# An antibody interface on the strands and loops of YaaI

The surface covered on YaaI, a UPF0412 protein from *Salmonella typhimurium*, comprised a patch of β-strands and an adjoining loop, with hydrophobic side chains bordered by lysines and arginines. The binder was an antibody Fv. Both the structures and the effect of each mutation on binding were computed rather than measured.

Target sequence: NDHKILGVIAMPRNETNDLTLKIPVCRIVKRIQLTADHGDIELSGASVYFKTARSASQSLNVPSSIKEGQTTGWININSDNDNKRCVSKITFSGHTVNSSDMARLKVIGDD

Starting Fv: VH: QVQLQESGPGLVKPSQTLSLTCSFSGFSLSTSGNAVGWIRQPSGKGLEWLAHIYWNDDKDYNPSLKSRLTISKDTSKNQVSLKITSVTAADTAVYFCARIGSSEQGFDSWGQGTLVTVSS VL: DIQMTQSTSSLSASVGDRVTITCRASQSVTTNLNWYQQKPGKAVKLLIYWAFSLHSGVPSRFSGSGSGTDYTLTISSLQQEDFATYFCQQNFDDAWTFGQGTKLEIK

The predicted pose of the binder on its target:
Amino acid sequence: NDHKILGVIAMPRNETNDLTLKIPVCRIVKRIQLTADHGDIELSGASVYFKTARSASQSLNVPSSIKEGQTTGWININSDNDNKRCVSKITFSGHTVNSSDMARLKVIGDD
Amino acid sequence: QVQLQESGPGLVKPSQTLSLTCSFSGFSLSTSGNAVGWIRQPSGKGLEWLAHIYWNDDKDYNPSLKSRLTISKDTSKNQVSLKITSVTAADTAVYFCARIGSSEQGFDSWGQGTLVTVSS
Amino acid sequence: DIQMTQSTSSLSASVGDRVTITCRASQSVTTNLNWYQQKPGKAVKLLIYWAFSLHSGVPSRFSGSGSGTDYTLTISSLQQEDFATYFCQQNFDDAWTFGQGTKLEIK
């Protein structure tokens, strides 16, 4: 339900690097899923950033294509041995395809 | 349900410290993902965010006011406090506290506000 | 700081009208954008979060759109109870800022 949603971000139609989903009150998250709506999404990269370790980040192994209405499998978020996996920001590189509008990337978390 | 209520002094003299307390119920700041913030509104004007404090005791302050602001919490009493030092007439406003919920990531429940007047 | 500009400070409309309120950010806030409603004598209400998402209990006539720097709040068919001041707010960076508000007056 609502407590699983980390955010929604609109993907530009032109390739955009490091498009940022800021999570203002950080969330402890073990894994995420991605859903596309209002168009297809092509991704060239993603990274997750943690609040308590300012320089700490993890590159995410995301699928290169998400079709409208598709939900990805779970993508693990593995910080080091710190129990404080408090995600404050996720970046995505990619763009919208097969739409005259901007597709919406919904990010779902599991803790 | 979530409820928040502000309390403050009503009247404060210039150069003094303004102290505000937010008492809340229906949620806890010991629960991951919750935060409480302070917003003010001068008469007939817009909203200005001041500070918020997170469940893990992290804090963010409005950079233009940071040197004058201190936010703290007492989780066992379900209270958040804000202090503003060296007040001037520009600090006259209605002061609100509000919850930042983990799902909405915005001010999803607000108190009714308390008027503070800075007057010599 | 990211400046949020609501270019229209006051807007008059009739019951039943479609109303659009705009908000512009000085830099991209990538859908970290919320909308609030303030009525005299009442607590401020969250309407829309993440630019598009309707908060619980908000009527479906409210909707949000936009991306990057440009965002809109739309009321599809204005009702008497929608007379209020509307604020956008960004929470993209650590210095949360509000637009100056748009007062919706029923004519």
């Amino acid at each position: 339900n609502d407590h699983k949603i980390l955010g929604v971000i609109a993907m530009p139609r032109n390739e955009t690097n490091d498009l940022t989903l800021k999570i203002p009150v950080c969330r402890i998250v073990k894994r995420i899923q991605l859903t596309a709506d209002h168009g297809d999404i092509e991704l060239s990269g993603a990274s997750v950033y943690f609040k308590t370790a300012r320089s700490a980040s993890q590159s995410l192994n995301v699928p290169s294509s998400i079709k409208e209405g598709q939900t990805t499998g779970w993508i693990n978020i593995n910080s080091d041995n710190d129990n404080k996996r408090c995600v404050s920001k996720i970046t995505f590189s990619g763009h919208t395809v097969n739409s005259s509008d901007m597709a919406r990337l919904k990010v779902i978390g599991d803790d | 349900q979530v409820q928040l209520q502000e309390s403050g002094p009503g009247l404060v003299k210039p150069s003094q410290t303004l102290s505000l307390t937010c008492s809340f119920s229906g949620f806890s700041l010991s629960t991951s993902g919750n935060a409480v913030g302070w917003i003010r509104q001068p008469s007939g004007k817009g909203l200005e965010w001041l500070a918020h404090i997170y469940w893990n005791d992290d804090k963010d302050y409005n950079p233009s006011l940071k040197s004058r602001l201190t936010i703290s919490k007492d989780t066992s009493k379900n209270q958040v406090s804000l202090k503003i030092t060296s007040v001037t007439a520009a600090d006259t406003a209605v002061y609100f506290c509000a919850r930042i919920g983990s799902s909405e990531q915005g001010f999803d429940s607000w108190g009714q506000g308390t008027l503070v007047t800075v007057s010599s | 700081d990211i400046q949020m500009t609501q270019s229209t400070s006051s807007l008059s409309a009739s019951v039943g009208d479609r109303v659009t309120i705009t908000c512009r950010a000085s830099q991209s806030v990538t859908t970290n954008l919320n909308w609030y409603q303030q009525k005299p004598g009442k607590a401020v209400k969250l309407l829309i979060y993440w630019a598009f998402s309707l908060h619980s209990g908000v009527p479906s006539r409210f909707s949000g759109s936009g991306s990057g720097t440009d965002y809109t709040l739309t009321i599809s068919s204005l009702q008497q109870e929608d007379f209020a001041t509307y604020f956008c707010q960004q929470n993209f960076d650590d210095a949360w800022t509000f637009g100056q508000g748009t007062k919706l007056e029923i004519k």

Residues were numbered sequentially along each chain, with antibody positions marked heavy or light. At the outset, the heavy chain surrounded the target loop from Pro24 to Ile28, while the light chain lay along the strands bearing target Val8 and Lys22 and also reached Pro24. Each variant was made from, and compared with, the working design, meaning the best sequence up to that point.

## The heavy chain at target Lys51 and Val25

When heavy Asp60→Tyr was introduced, the predicted complex was far weaker. This CDR-H2 aspartate had formed a salt bridge with target Lys51, which a neutral, bulky tyrosine could not reproduce. Loss of the charge pair was a plausible cause, although the variant could not be placed reliably on the target.

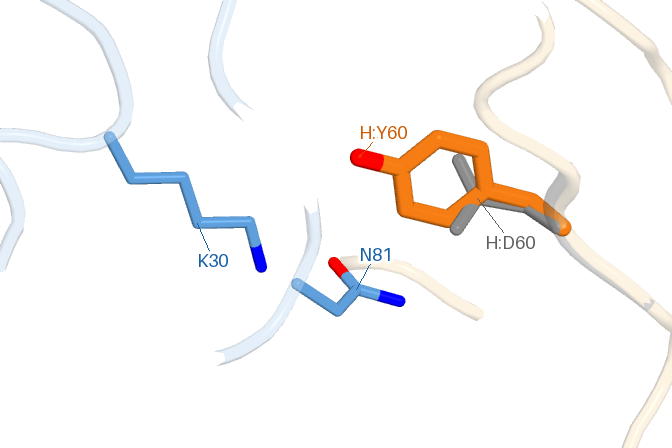
Heavy Asp60→Tyr near target Lys30 and Asn81, with the old binder laid onto the new pose, the old side chain gray, the new one orange and target residues blue. Throughout, dashed lines are the polar contacts of just the one model drawn; the text counts only contacts that most of the models share.

Heavy Gln105→Leu rendered the Fv far less potent in modelled binding. From CDR-H3, the glutamine had rested against target Pro24 and Val25 and hydrogen-bonded to the Val25 backbone. Leucine offered similar bulk without the amide, but no dependable pose emerged to show how it sat.

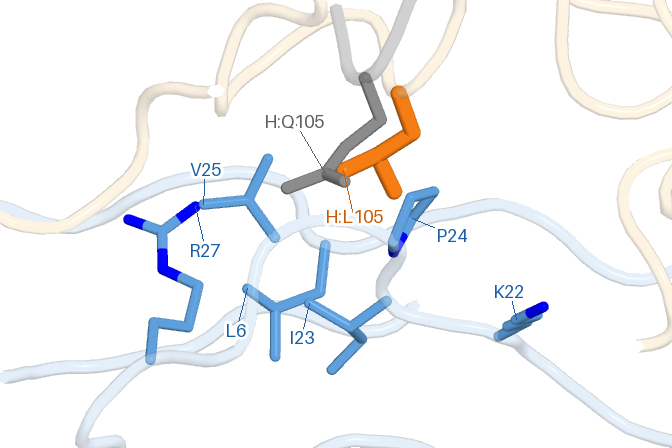
Heavy Gln105→Leu beside target Ile23, Pro24, Val25 and Arg27.

For the heavy Gln105→Asp variant, computed binding strength shrank sharply, and the binding geometry was uncertain. Aspartate, shorter and negatively charged, was probably a poor substitute for a neutral side chain lying against the nonpolar target Pro24 and Val25.

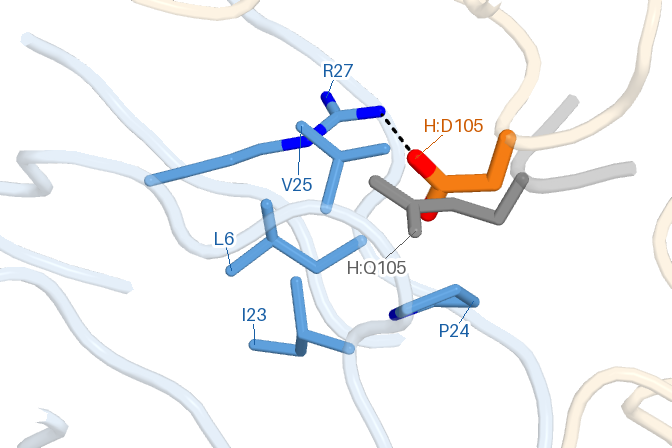
Heavy Gln105→Asp with target Leu6, Pro24, Val25 and Arg27.

When heavy Gly33→Val and heavy Gln105→Met were introduced together, the complex was predicted to be much weaker. The glycine had only grazed target Val25 and Cys26, so a branched side chain may have crowded that loop, while methionine lacked the glutamine's amide. Without a trustworthy pose, neither explanation could be checked.

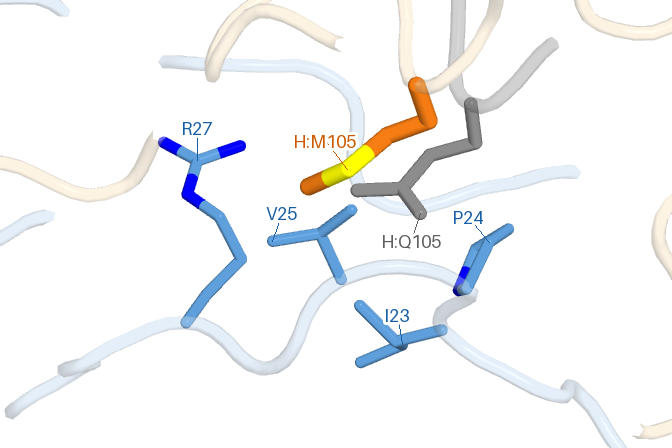
Heavy Gln105→Met against target Ile23, Pro24, Val25 and Arg27.

Heavy Gln105→Glu made the Fv a far poorer predicted binder, again with no well-defined placement. Glutamate preserved the shape of glutamine but added a charge and could not donate a side-chain hydrogen bond. Shape alone therefore seemed insufficient beside target Val25. The starting Fv remained the working design.

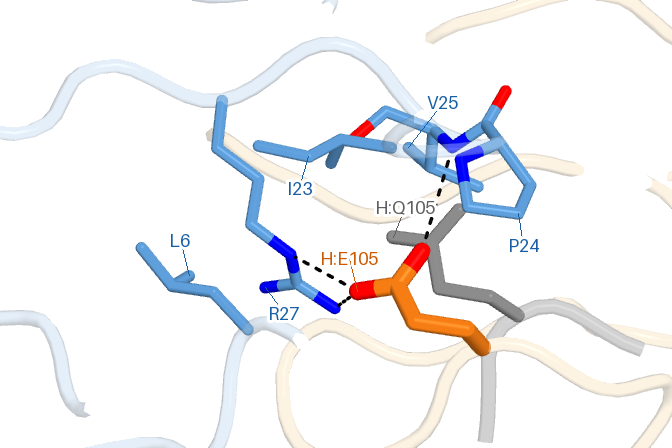
Heavy Gln105→Glu among target Leu6, Ile23, Pro24, Val25 and Arg27.

## The heavy chain across the target loop and first strand

For the variant combining heavy Ser32→Asn and heavy Ser103→Glu, predicted binding strength grew greatly. Both serines had made only marginal contact. The asparagine now lay against target Arg27 and Ile28 and hydrogen-bonded to the Ile28 backbone, while the glutamate reached target Lys4. Heavy Trp55 gained a hydrogen bond to the target Cys26 backbone, and heavy Tyr54 lost its bond to the Pro24 backbone. The longer side chains apparently spanned gaps that serine could not, though their contributions were not separable. Both were carried forward.

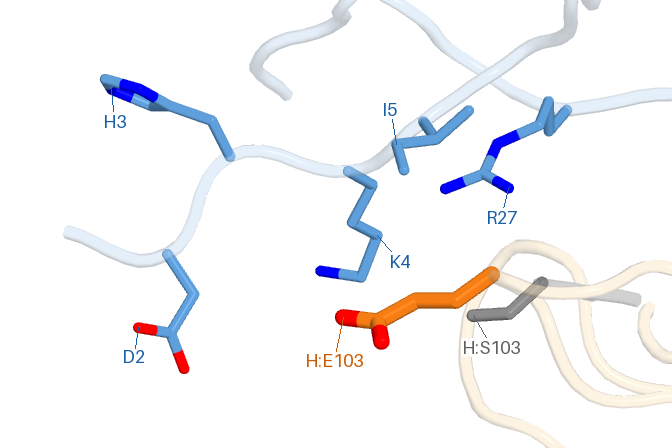
Heavy Ser103→Glu near target His3, Lys4, Ile5 and Arg27.

When heavy Tyr54→Ala was introduced, the modelled complex was tighter. The tyrosine had pressed on target Val25, which alanine scarcely reached, so the local contacts did not explain the gain. Removing the ring may have let its neighbours settle, since heavy Trp55 now met target Cys86 and heavy Asp58 met Lys51. The alanine joined the working design.

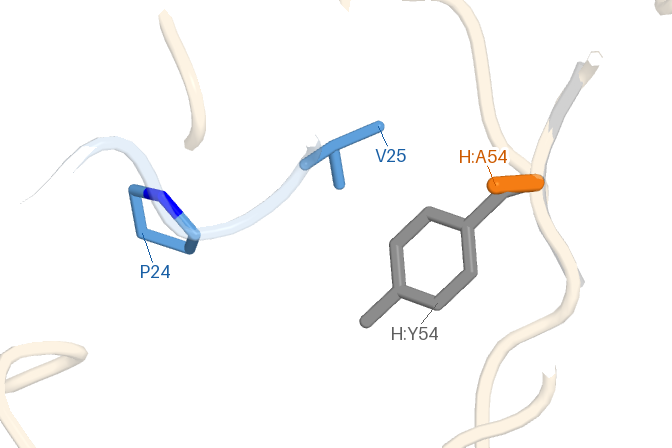
Heavy Tyr54→Ala beside target Pro24 and Val25.

## The meeting of the chains at target Pro24

Together, heavy Glu103→Ser, light Ala51→Ile and light Trp96→Pro rendered the Fv less potent in predicted binding. The serine touched target Lys4 where the glutamate had most recently touched Ile5, and light position 51 had no consistent contact in either form. Proline gave up the tryptophan's packing against target Pro24, and heavy Gln105 lost its hold on Val25, suggesting a loosened grip on the loop.

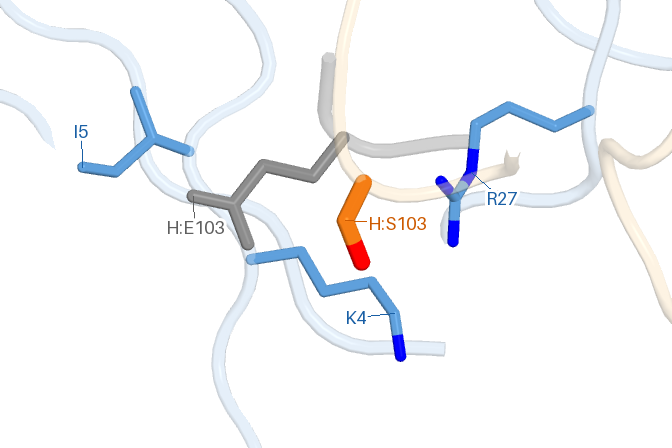
Heavy Glu103→Ser with target Lys4, Ile5 and Arg27.

For the variant carrying heavy Glu103→Ala, light Asn91→Asp and light Trp96→Pro, expected binding strength shrank. Alanine surrendered the contact with target Ile5, whereas aspartate stayed against Pro24. Once more, light position 96 no longer met target Pro24, and heavy Gln105 lost its hydrogen bond to Val25. The recurrence implicated removal of the tryptophan, although neither variant isolated it.

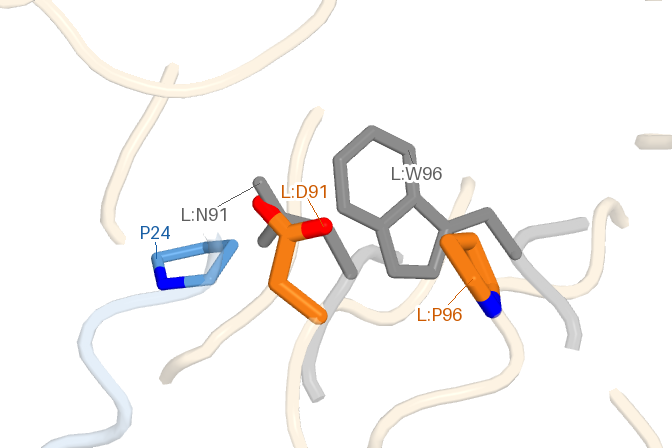
Light Asn91→Asp and light Trp96→Pro around target Pro24.

When heavy Asn32→Asp, heavy Gln105→Phe and light Asn91→Asp were combined, the computed complex was about as tight as before. Heavy Asp32 traded hydrogen bonds to target Ile28 and Asp111 for a salt bridge with Lys4, while sitting near the like charge of Asp111. The phenylalanine spread across target Ile23, Pro24, Val25 and Arg27, and light Asp91 still contacted Pro24. Broader packing and new heavy-chain backbone bonds to Arg27 may have offset the missing glutamine amide. The working design was unchanged.

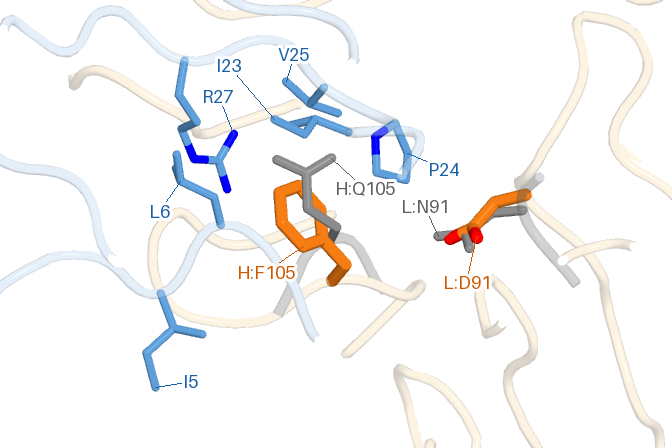
Heavy Gln105→Phe and light Asn91→Asp with target Ile23, Pro24, Val25 and Arg27.

The pair light Thr31→Tyr and light Asn91→Val left the Fv far less potent in modelled binding. The threonine's hydrogen bond to the target Val8 backbone gave way to one with Ala10, as the tyrosine lay across Ile9, Ala10 and Leu19. Valine maintained contact with target Pro24, but the heavy chain lost packing against Ile5, Ile28 and Cys86. Either the larger ring or the branched valine may have shifted the Fv at the heavy chain's expense.

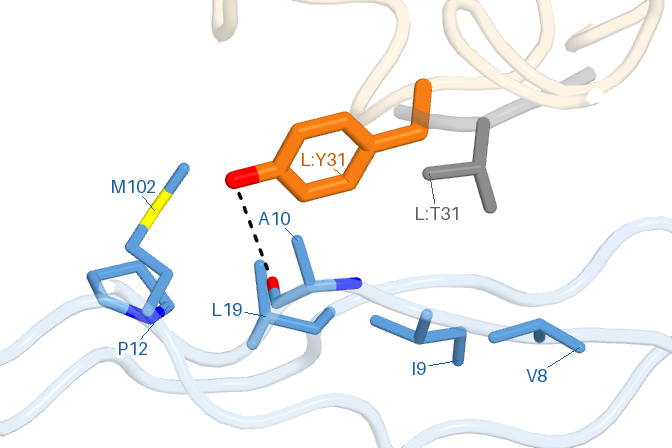
Light Thr31→Tyr near target Val8, Ile9, Ala10 and Leu19.

## CDR-H2 at target Cys26 and the interface margins

For the variant with heavy Trp55→Tyr, light Ala51→Met and light Ala95→Pro, predicted binding strength grew slightly. Tyrosine preserved the hydrogen bond to the target Cys26 backbone and the packing against Ile28, exchanging Cys86 for Val25. The methionine merely brushed target Ala10. The proline made no persistent contact but may have stiffened CDR-L3, where light Asp93 gained a salt bridge with target Lys22. All three entered the working design, with their individual contributions unresolved.

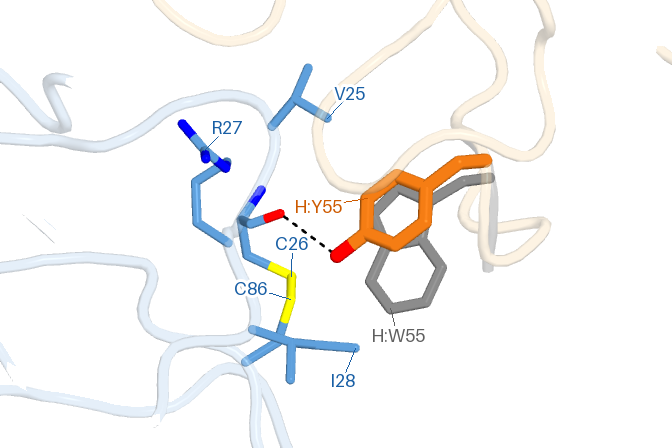
Heavy Trp55→Tyr beside target Val25, Cys26, Ile28 and Cys86.

When heavy Ala54→Ser, heavy Glu103→Ser and light Thr30→Gly were introduced, predicted binding was essentially no different. Heavy position 54 remained at the fringe of target Val25. Heavy Ser103 largely withdrew from target Lys4 and Ile5, and glycine forfeited a hydrogen bond to the target Thr20 backbone. These contacts appeared dispensable, or were balanced by new packing against target Cys26 and Val8. The variant was not retained.

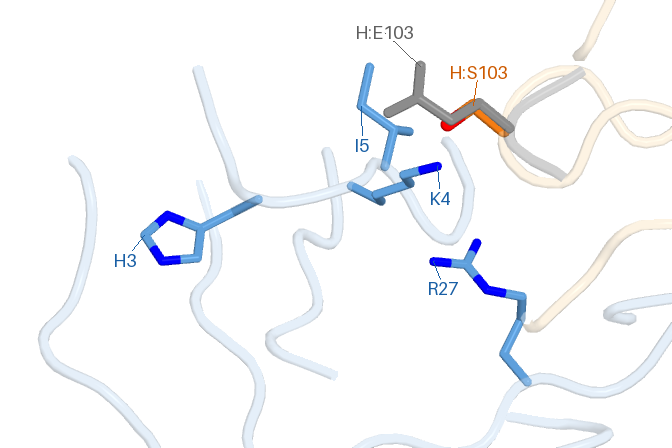
Heavy Glu103→Ser near target His3, Lys4, Ile5 and Arg27.

The reversion heavy Tyr55→Trp rendered the Fv neither appreciably more nor less potent in computed binding. Tryptophan again met target Cys86 in place of Val25, keeping the Ile28 contact and the Cys26 hydrogen bond. The two rings thus seemed interchangeable, hinting that the earlier slight gain had owed more to the light-chain mutations. Tyrosine stayed in the working design.

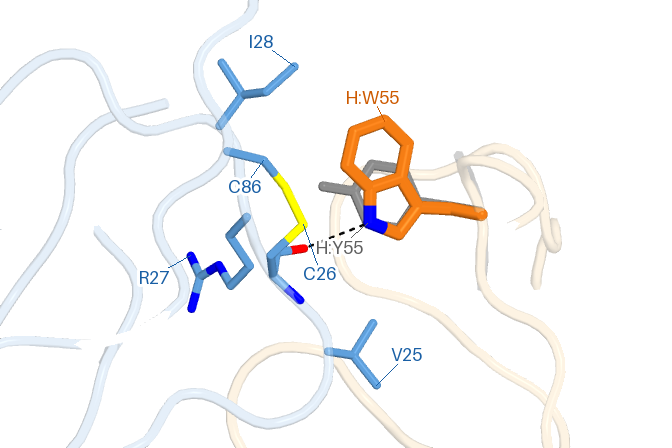
Heavy Tyr55→Trp with target Val25, Cys26, Ile28 and Cys86.

For the variant bearing heavy Asn34→Leu, heavy Tyr55→Phe and heavy Glu103→Ser, modelled binding strength persisted at about the same level. Leucine, like asparagine, hardly engaged target Val25. Phenylalanine lost the bond to target Cys26 but covered Val25, Ile28 and Cys86, and serine hydrogen-bonded to the backbone of target Asp2, His3 and Ile5. Aromatic packing may have mattered more than the hydroxyl at heavy position 55, unless the serine's bonds compensated. None of these mutations was adopted.

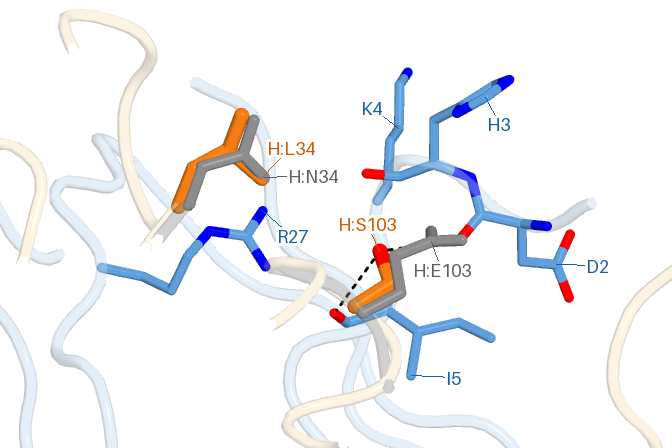
Heavy Glu103→Ser and heavy Asn34→Leu with target Asp2, His3, Lys4, Ile5 and Arg27.

## The light chain along the target strands

Light Thr31→Phe with light Phe52→Asp rendered the Fv a less potent binder in the prediction. The new phenylalanine contacted target Val8, Ile9, Ala10 and Arg104 but lacked the threonine's hydrogen bond to the Val8 backbone. The aspartate replaced packing against target Ala10 and Arg104 with a salt bridge to Arg104. Such a charge pair, competing with water, may not have repaid those losses. As with tyrosine earlier, a ring at light position 31 accompanied a decline without being tested alone.

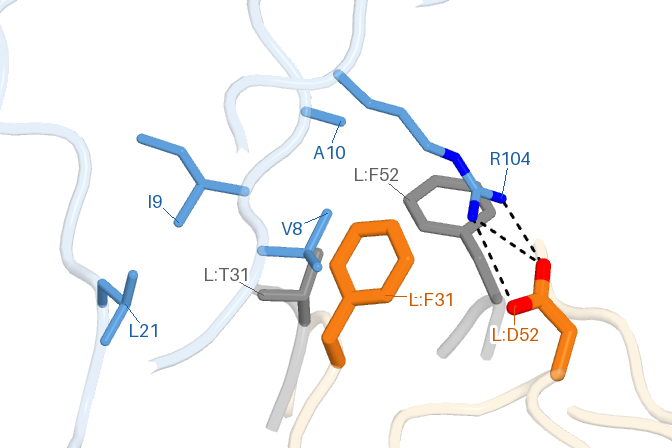
Light Thr31→Phe and light Phe52→Asp near target Val8, Ile9, Ala10 and Arg104.

When light Asn32→Asp and light Trp50→Met were introduced, the computed complex was weaker. The asparagine had lain against target Lys22 and hydrogen-bonded to its backbone, whereas aspartate made little contact despite its complementary charge. Methionine touched target Ile5 and Gly7, giving up the tryptophan's coverage of Val8 and Leu21. Loss of the amide, the broad ring or both probably accounted for the result.

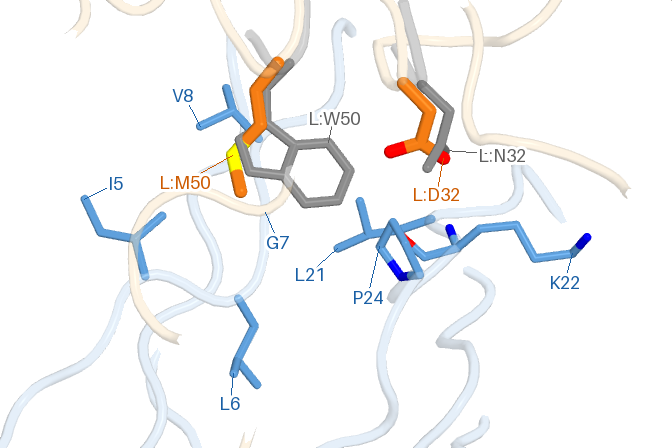
Light Trp50→Met and light Asn32→Asp with target Ile5, Gly7, Val8, Leu21 and Lys22.

## The interface as a whole

The best design carried heavy Ser32→Asn, Tyr54→Ala, Trp55→Tyr and Ser103→Glu, together with light Ala51→Met and Ala95→Pro. It was predicted to bind far better than the starting Fv, and its interface was modelled with confidence.

Final Fv: VH: QVQLQESGPGLVKPSQTLSLTCSFSGFSLSTNGNAVGWIRQPSGKGLEWLAHIAYNDDKDYNPSLKSRLTISKDTSKNQVSLKITSVTAADTAVYFCARIGSEEQGFDSWGQGTLVTVSS VL: DIQMTQSTSSLSASVGDRVTITCRASQSVTTNLNWYQQKPGKAVKLLIYWMFSLHSGVPSRFSGSGSGTDYTLTISSLQQEDFATYFCQQNFDDPWTFGQGTKLEIK

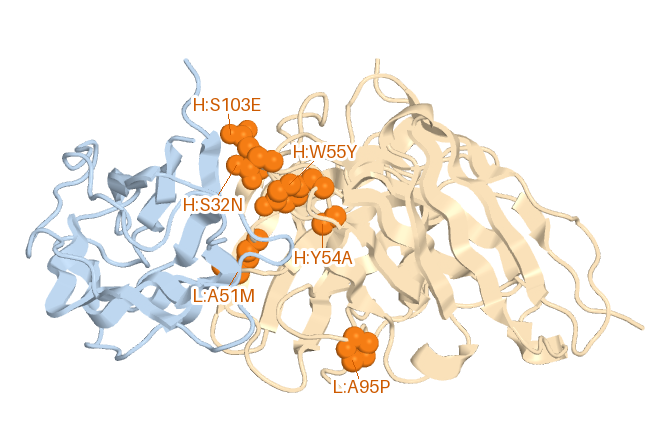
The whole final complex, with the target pale blue, the binder pale orange and side chains differing from the start as orange spheres.

The predictions favored a binder that enclosed target Pro24 and Val25, using heavy Ala35, Ile100 and Gln105 with light Asn91 and Trp96. Around this core, they favored a small residue at heavy position 54 and accepted tryptophan, tyrosine or phenylalanine at heavy position 55. The largest gain came from pairing heavy Asn32 with Glu103, although serine at 103 was later tolerated alongside other mutations. Along the strands, the preferred designs kept light Thr31 and Asn32 as neutral partners for the target backbone, and light Trp50 and Phe52 as aromatic cover. At the margins, heavy Asp58 and light Asp93 paired with target Lys51 and Lys22.

The clearest predicted liabilities were tyrosine in place of heavy Asp60 and acidic or aliphatic replacements for heavy Gln105, where only phenylalanine was tolerated, in a later background and with accompanying mutations. On the less direct evidence of combined mutations, the predictions also disfavored proline at light position 96, aromatic rings at light 31, valine at light 91, aspartate at light 32 or 52, and methionine at light 50.